The target was a bacterial phage-related protein.

Target sequence: MTQVDKPLAGRRARSRLRRSPSWRGVEAGVLLRRLQRGESLGLPHSRPMPVIGRRCHELRLPDKTKNWRIFYHTADDAVVILEIHEKQTQQTPLAVLRACQRRLKLYLSIN

Starting minibinder sequence: MDQDEVFEKIKILLDYIEKILEANPGNKEFIKKVFKIQNSFLEDLGKASSPEEMVSAIEEYYSKLKKLVEENEE

Co-folded model of the target and the binder:
């Protein structure tokens, strides 16, 4: 299925706030702050990662030279950063997934 | 400063966090404090307007974590 994709007017209106630092191509600082506030992010910036656990996601942070990923869990009262990884293959390495699972398990072990 | 260098420093910080959490697996109050410091770090990272400010935030939170570890081991 092929469509002519146009930027969403509502999304571009929100994204037209003053430009923040150029350390990201997709306003990563804004995205991280929205996550910290408990807001849900959607495609294309974030996608679910159920292989890690419930409420786990991958944030895409493209840079001009590298593609970075932040894996995170959305708890009721916090955003838990599980791992950051420079993407070098289409699939996330098993070692990265296991590190995310370990961090999540530890977080969940506290009350 | 290169943005990739900032992300590599964030990775080093997260590796340190994993290390100190693994060293204190039953200490719920310590673990909660570590995750609270991480939340504060995310907030400051989102406010940073330059790679230099991001590195400063990273170094500050590294220092806070080291201080927390020292206090916890008393």
């Amino acid at each position: 299925m092929t469509q002519v994709d146009k930027p969403l007017a509502g999304r571009r209106a929100r994204s037209r706030l003053r430009r923040s630092p150029s350390w990201r191509g997709v306003e990563a600082g804004v995205l991280l702050r929205r996550l910290q506030r408990g807001e849900s992010l959607g495609l294309p910036h974030s996608r679910p990662m159920p292989v890690i656990g419930r409420r786990c996601h991958e944030l895409r942070l493209p840079d001009k030279t590298k593609n970075w990923r932040i894996f995170y869990h959305t708890a009721d009262d916090a955003v838990v950063i599980l791992e950051i990884h420079e993407k070098q293959t289409q699939q996330t390495p098993l070692a990265v997934l296991r590190a995310c699972q370990r961090r999540l398990k530890l977080y969940l072990s506290i009350n | 400063m290169d943005q990739d260098e900032v992300f590599e420093k964030i990775k080093i910080l997260l590796d340190y966090i994993e290390k100190i959490l693994e060293a204190n697996p039953g200490n719920k109050e310590f673990i909660k404090k570590v995750f609270k410091i991480q939340n504060s770090f995310l907030e400051d990272l989102g406010k940073a307007s330059s790679p230099e400010e991001m590195v400063s935030a990273i170094e500050e939170y590294y220092s806070k974590l080291k201080k927390l570890v020292e206090e916890n081991e008393e």

Nothing was measured in a laboratory: every structure and every outcome came from a computational prediction of the interface.

## Trial 1: F7A+L21F+M54R

In binder helix 1, F7 lay against target L61, W68 and I84, and L21 against target L106. M54, in helix 3, only grazed target W23. In predicted binding, the starting design held a large advantage over this variant and remained the working design. The variant could not be placed reliably on the target. Alanine at position 7 may have left a hydrophobic patch unfilled, although the mutations were not tested separately.

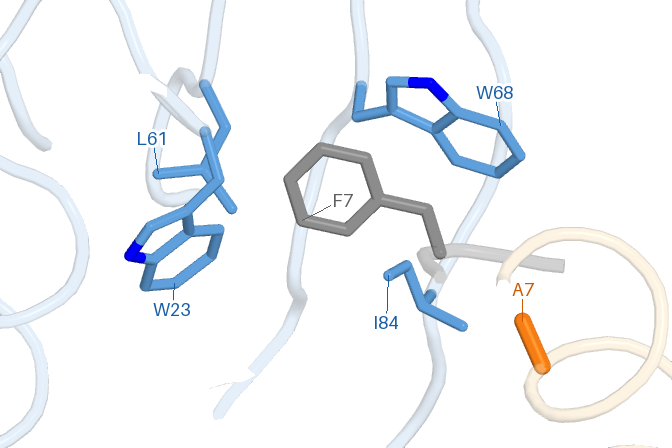
F7A, with the variant overlaid on the earlier pose near target W23, L61, W68 and I84 (old side chain gray, new one orange, target residues blue). Only one of the repeated predictions is pictured each time, with dashes for its possible hydrogen bonds; the text counts only contacts that most of the models share.

## Trial 2: L42K

L42, in binder helix 2, rested on target V79 and I81. According to the prediction, L42K bound far worse than the working design. The lysine kept both neighbors and formed hydrogen bonds to target Q36 and the V79 backbone. These probably could not repay the cost of drawing a charged group out of water and into a largely nonpolar site.

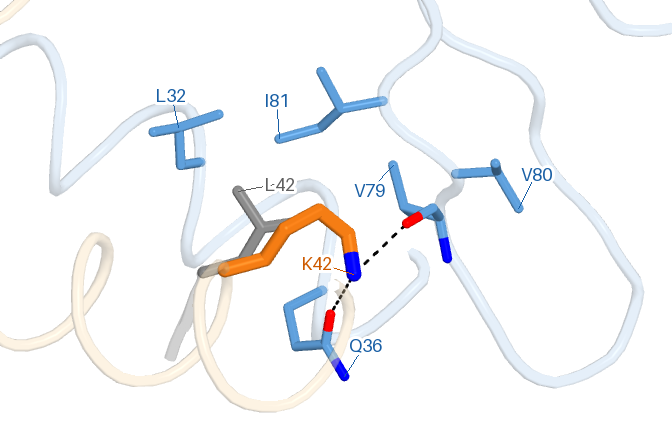
L42K with target L32, Q36, V79, V80 and I81.

## Trial 3: F7I+L14Q

Binder F7 covered target L61, W68 and I84, while L14 touched target I81, E83 and I84 and made a backbone hydrogen bond with R103. The pair was judged about neutral for predicted binding and was not kept. I7 contacted target A28, L61 and W68, and Q14 hydrogen-bonded to the target I81 backbone. An aromatic ring thus seemed unnecessary at position 7 if a sizeable hydrophobic group remained.

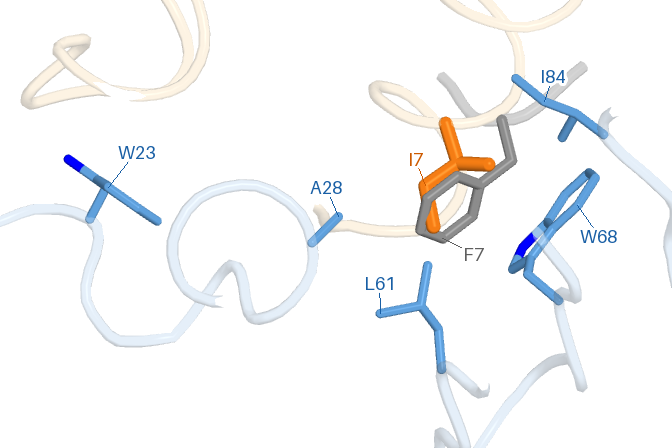
F7I with target A28, L61, W68 and I84.

## Trial 4: Q38H+S49E

Q38, in binder helix 2, lightly touched target V80, I81 and R103, and the binder loop residue S49 brushed target P21. With both mutated, computed affinity decreased relative to the working design. H38 settled against target I81 and hydrogen-bonded to its backbone, while E49 made only marginal contact with target R14. These contacts did not explain the loss.

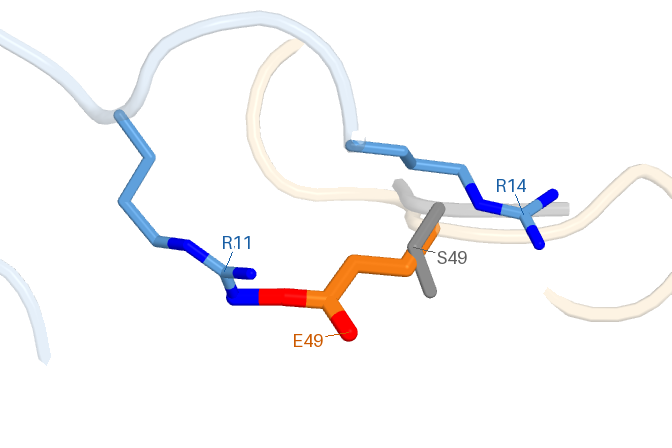
S49E near target R11 and R14, with the old binder overlaid on the new pose.

## Trial 5: I17K+F35Y

I17, in binder helix 1, scarcely reached target R103, whereas F35, in helix 2, sat among target V80, R103, Y107 and I110. For this variant, predicted affinity held roughly steady, and the working design was unchanged. K17 hydrogen-bonded to the target I81 backbone, but Y35 retained only V80 and Y107, and binder E18 lost its salt bridge to target R102. Gains and losses may have cancelled.

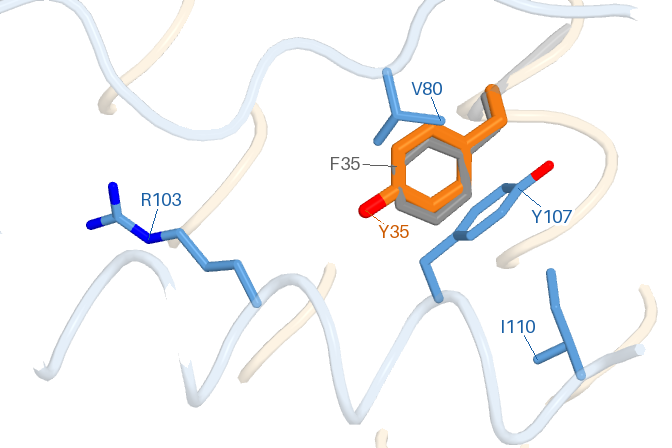
F35Y with target V80, R103, Y107 and I110.

## Trial 6: D4Q+K28N

D4, early in binder helix 1, hydrogen-bonded to target T65 and W68 and touched K66, close to the like-charged D63. Binder K28, in helix 2, leaned on target I110. The predicted binding comparison favored the working design. N28 still met I110, and Q4 touched K66 and W68, but the hydrogen bonds were gone, as was the salt bridge from binder K11 to target E83. Losing these polar links plausibly outweighed any relief of charge repulsion.

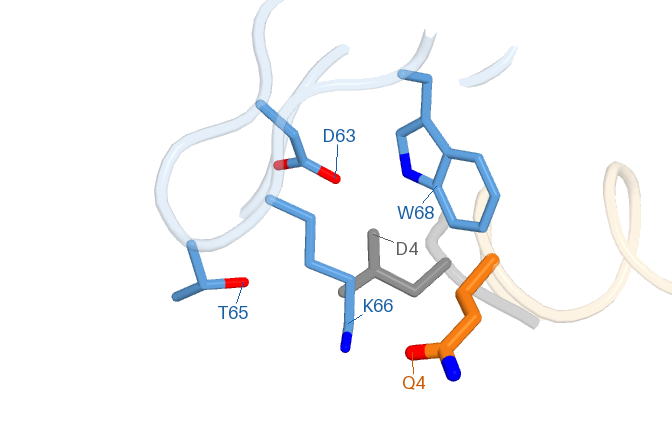
D4Q with target D63, T65, K66 and W68.

## Trial 7: G46K

G46, in binder helix 2, formed a backbone hydrogen bond with target R33. The lysine variant was predicted to bind far worse than the working design. No reliable bound arrangement emerged, so its contacts could not be read. A long, positive side chain may have crowded this close approach or repelled the arginine.

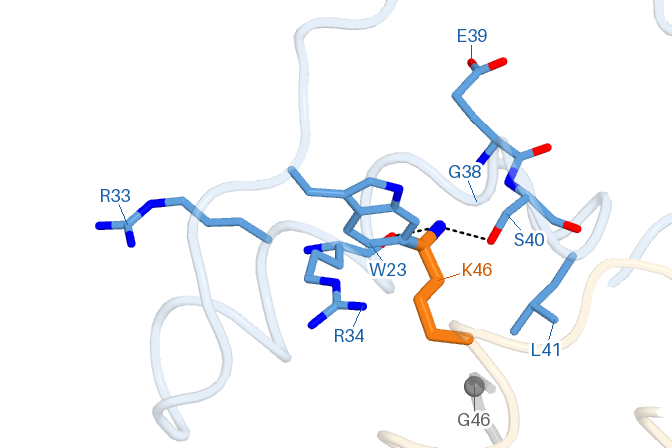
G46K with target R33, R34, E39 and neighboring residues.

## Trial 8: S40D+L45M

In binder helix 2, S40 had no lasting contact with the target and L45 only skimmed target L32. The pair was judged a winner for predicted binding and became the working design. M45 now packed against L32, while D40 stayed out of steady contact. Elsewhere, binder Q3 and M54 gained contacts with target R24 and G25, respectively, and binder E8 lost its salt bridge to target K66. Closer packing may have helped, but neither mutation could be credited alone.

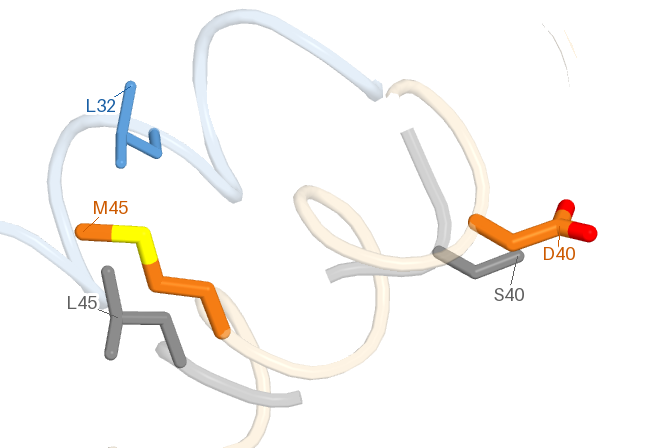
S40D+L45M with target L32.

## Trial 9: E18I

E18, in binder helix 1, formed salt bridges with target R102 and R103. With isoleucine there, modelled affinity fell far below that of the working design. I18 touched R103 but could pair with neither charge, and a new bridge from binder E22 to R102 did not make up the difference. The adjacent arginines appeared to favor an acidic partner at position 18 itself.

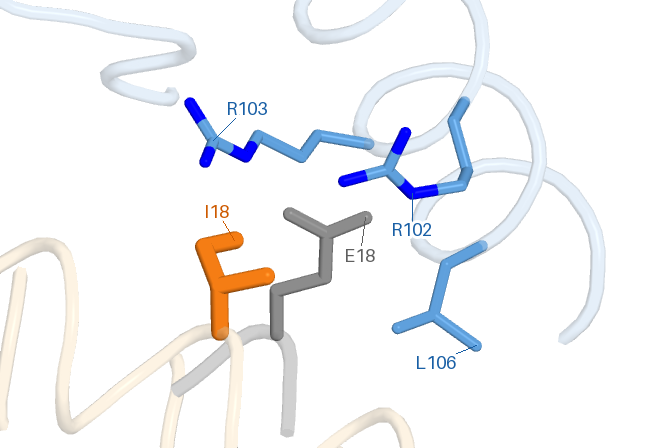
E18I with target R102, R103 and L106.

## Trial 10: L42V

Binder L42 still lay on target V79 and I81. For the L42V variant, predicted affinity improved, and the mutation was carried forward. V42 kept I81 and exchanged V79 for target L32 and Q36. The shorter side chain may have let helix 2 seat more comfortably while, unlike lysine, keeping the site nonpolar.

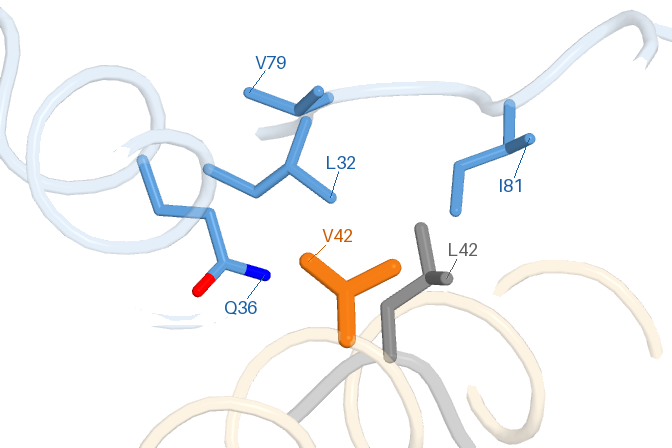
L42V with target L32, Q36, V79 and I81.

## Trial 11: E22M+P51N

E22, late in binder helix 1, grazed target R102 and L106, and P51, in helix 3, rested on target W23. Predicted binding was about tied with that of the working design, which was retained. M22 only brushed L106, N51 had no stable contact, and binder Q3 lost its hold on target W23 and R24. These contacts seemed to contribute little.

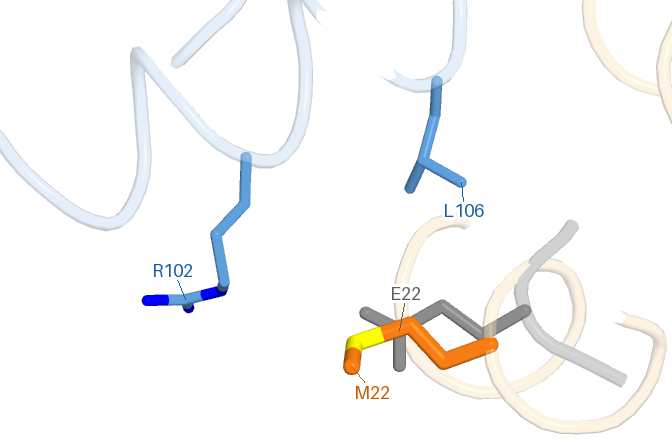
E22M with target R102 and L106.

## Trial 12: F7M+I31M+M45L

Binder F7 contacted target L61, W68 and I84. In helix 2, I31 met target I110, and M45, here returned to leucine, met target L32. According to the prediction, the variant bound better than the working design, which it replaced.

The binder shifted on the target. M7 kept the partners of F7 and added target I70, M31 added target L106, and L45 held on to L32. Binder E8 regained its salt bridge with target K66, and binder K11 hydrogen-bonded to the target I84 backbone, although binder D15 lost a bridge to target R103. The flexible methionines may have fitted the two hydrophobic patches more closely, but no single mutation was isolated.

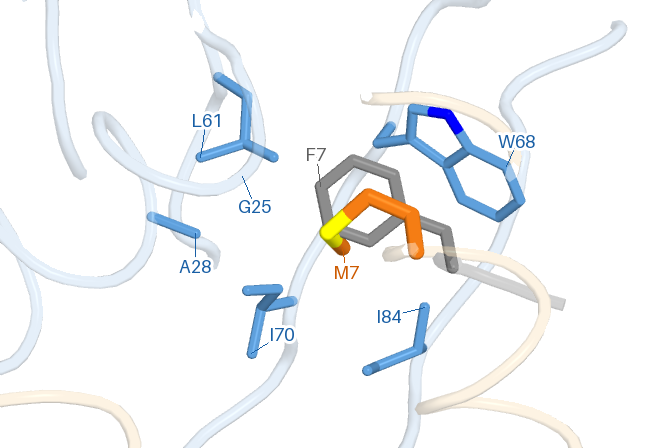
F7M with target L61, W68, I70 and I84.

## Trial 13: K32R+N39A+K47N

Along binder helix 2, K32 lay against target I110, N39 touched target A78 and hydrogen-bonded to Y107, and K47 just reached target R33. The combination was judged a loss for predicted binding and was dropped. R32 and N47 behaved much like their predecessors, but A39 lacked the hydrogen bond and hardly reached A78. Binder F35 and Q38 also lost contacts with target R103. Position 39 was the likeliest cause, although this trial could not establish it.

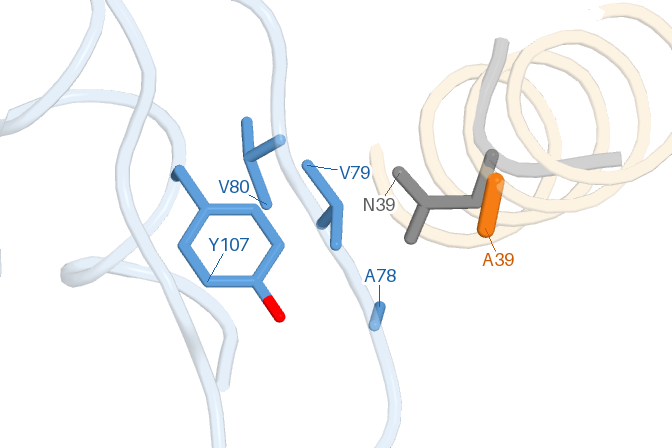
N39A with target A78, V79, V80 and Y107.

## Trial 14: Q3H

Q3, near the start of binder helix 1, touched target W23. With histidine there, computed affinity roughly matched that of the working design, so glutamine stayed. H3 kept W23, added target G25 and hydrogen-bonded to the R24 backbone, while binder K28 lost contact with target I110. Extra contacts at this end apparently brought no net benefit.

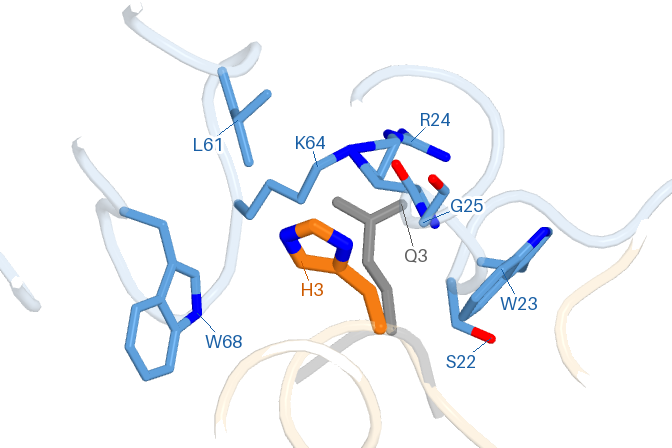
Q3H with target W23, R24, G25 and neighboring residues.

## Trial 15: N39Q

Binder N39, which touched target A78 and hydrogen-bonded to Y107, was lengthened by one methylene group. For this variant, predicted affinity declined. Q39 kept A78 but bonded to the target D77 backbone instead of Y107, and binder F35 and Q38 again lost contacts with target R103. The length of asparagine probably suited this local network better than a longer or shorter side chain.

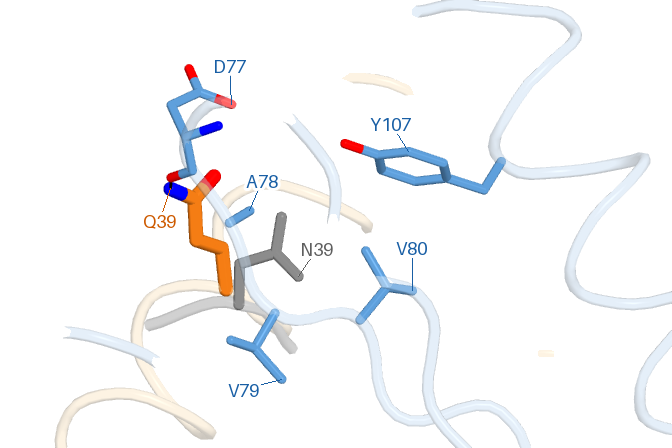
N39Q with target D77, A78 and Y107.

## Trial 16: K32R+Q38H+V55A

Binder K32 contacted target I110, Q38 hydrogen-bonded to target R103 and the I81 backbone, and V55, in helix 3, had no persistent target contact. Predicted binding was essentially tied, and the working design stood. R32 kept I110, while H38 retained the backbone bond and traded the R103 bond for packing against target V80 and I81. Binder N39 lost its bond to target Y107, but binder D15 regained a salt bridge to R103, which may have helped offset the losses.

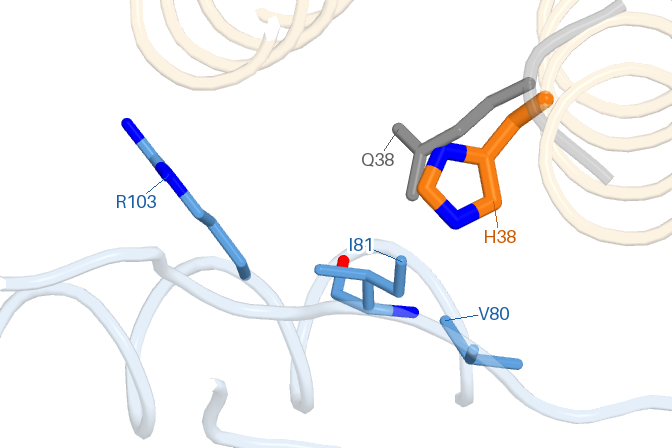
Q38H with target V80, I81 and R103.

## Trial 17: M54I

M54, in binder helix 3, lay loosely over target G25, V26, A28 and G29. M54I was predicted to bind worse than the working design. I54 brushed only V26, and binder N39 lost its hydrogen bond to target Y107. The shorter, branched side chain may have altered how the helices sat, although such faint contacts gave no firm explanation.

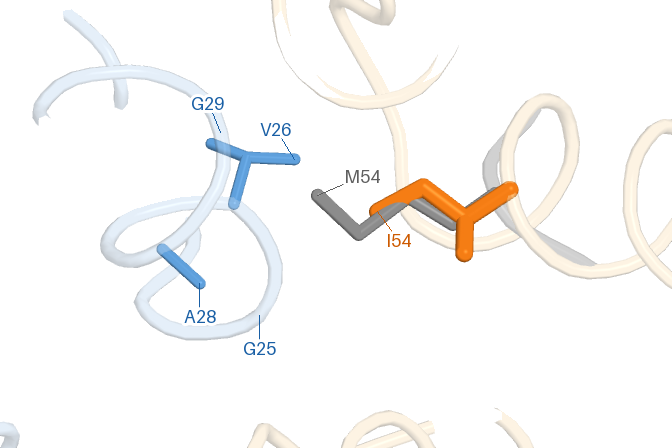
M54I with target G25, V26, A28 and G29.

## Final design and target preferences

The best design came from trial 12 and differed from the start by F7M+I31M+S40D+L42V. It was predicted to bind far better than the starting design, with a confidently modelled interface.

Final sequence: MDQDEVMEKIKILLDYIEKILEANPGNKEFMKKVFKIQNDFVEDLGKASSPEEMVSAIEEYYSKLKKLVEENEE

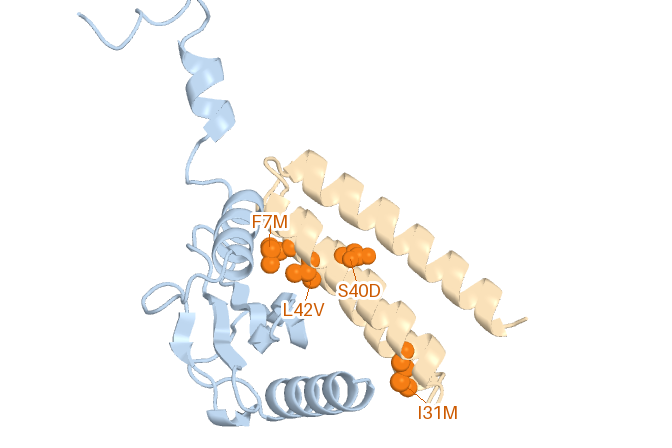
The final complex, with the target pale blue, the binder pale orange and the side chains that differ from the start as orange spheres.

The predictions favored an interface carried by binder helices 1 and 2. Position 7 suited a substantial hydrophobic side chain against target L61, W68, I70 and I84, with methionine present in the best design. Position 42 suited a compact nonpolar one beside target I81, with valine preferred to leucine. Binder L21, M31 and F35 together covered target L106, Y107 and I110, and binder L45 met target L32, although their separate contributions were not resolved.

Among polar contacts, the clearest preference was for glutamate at binder position 18, facing target R102 and R103. The predictions also favored asparagine at 39 near target Y107 and, less certainly, aspartate at 4 near target T65 and W68. Binder positions 3, 22, 32 and 51 appeared more tolerant.

The changes to avoid, on these predictions, were lysine at binder position 42 or in place of G46, a hydrophobic replacement for E18, a longer amide at 39 and isoleucine in place of M54. Alanine at 7 or 39 was also suspect, although each was tested only alongside other mutations.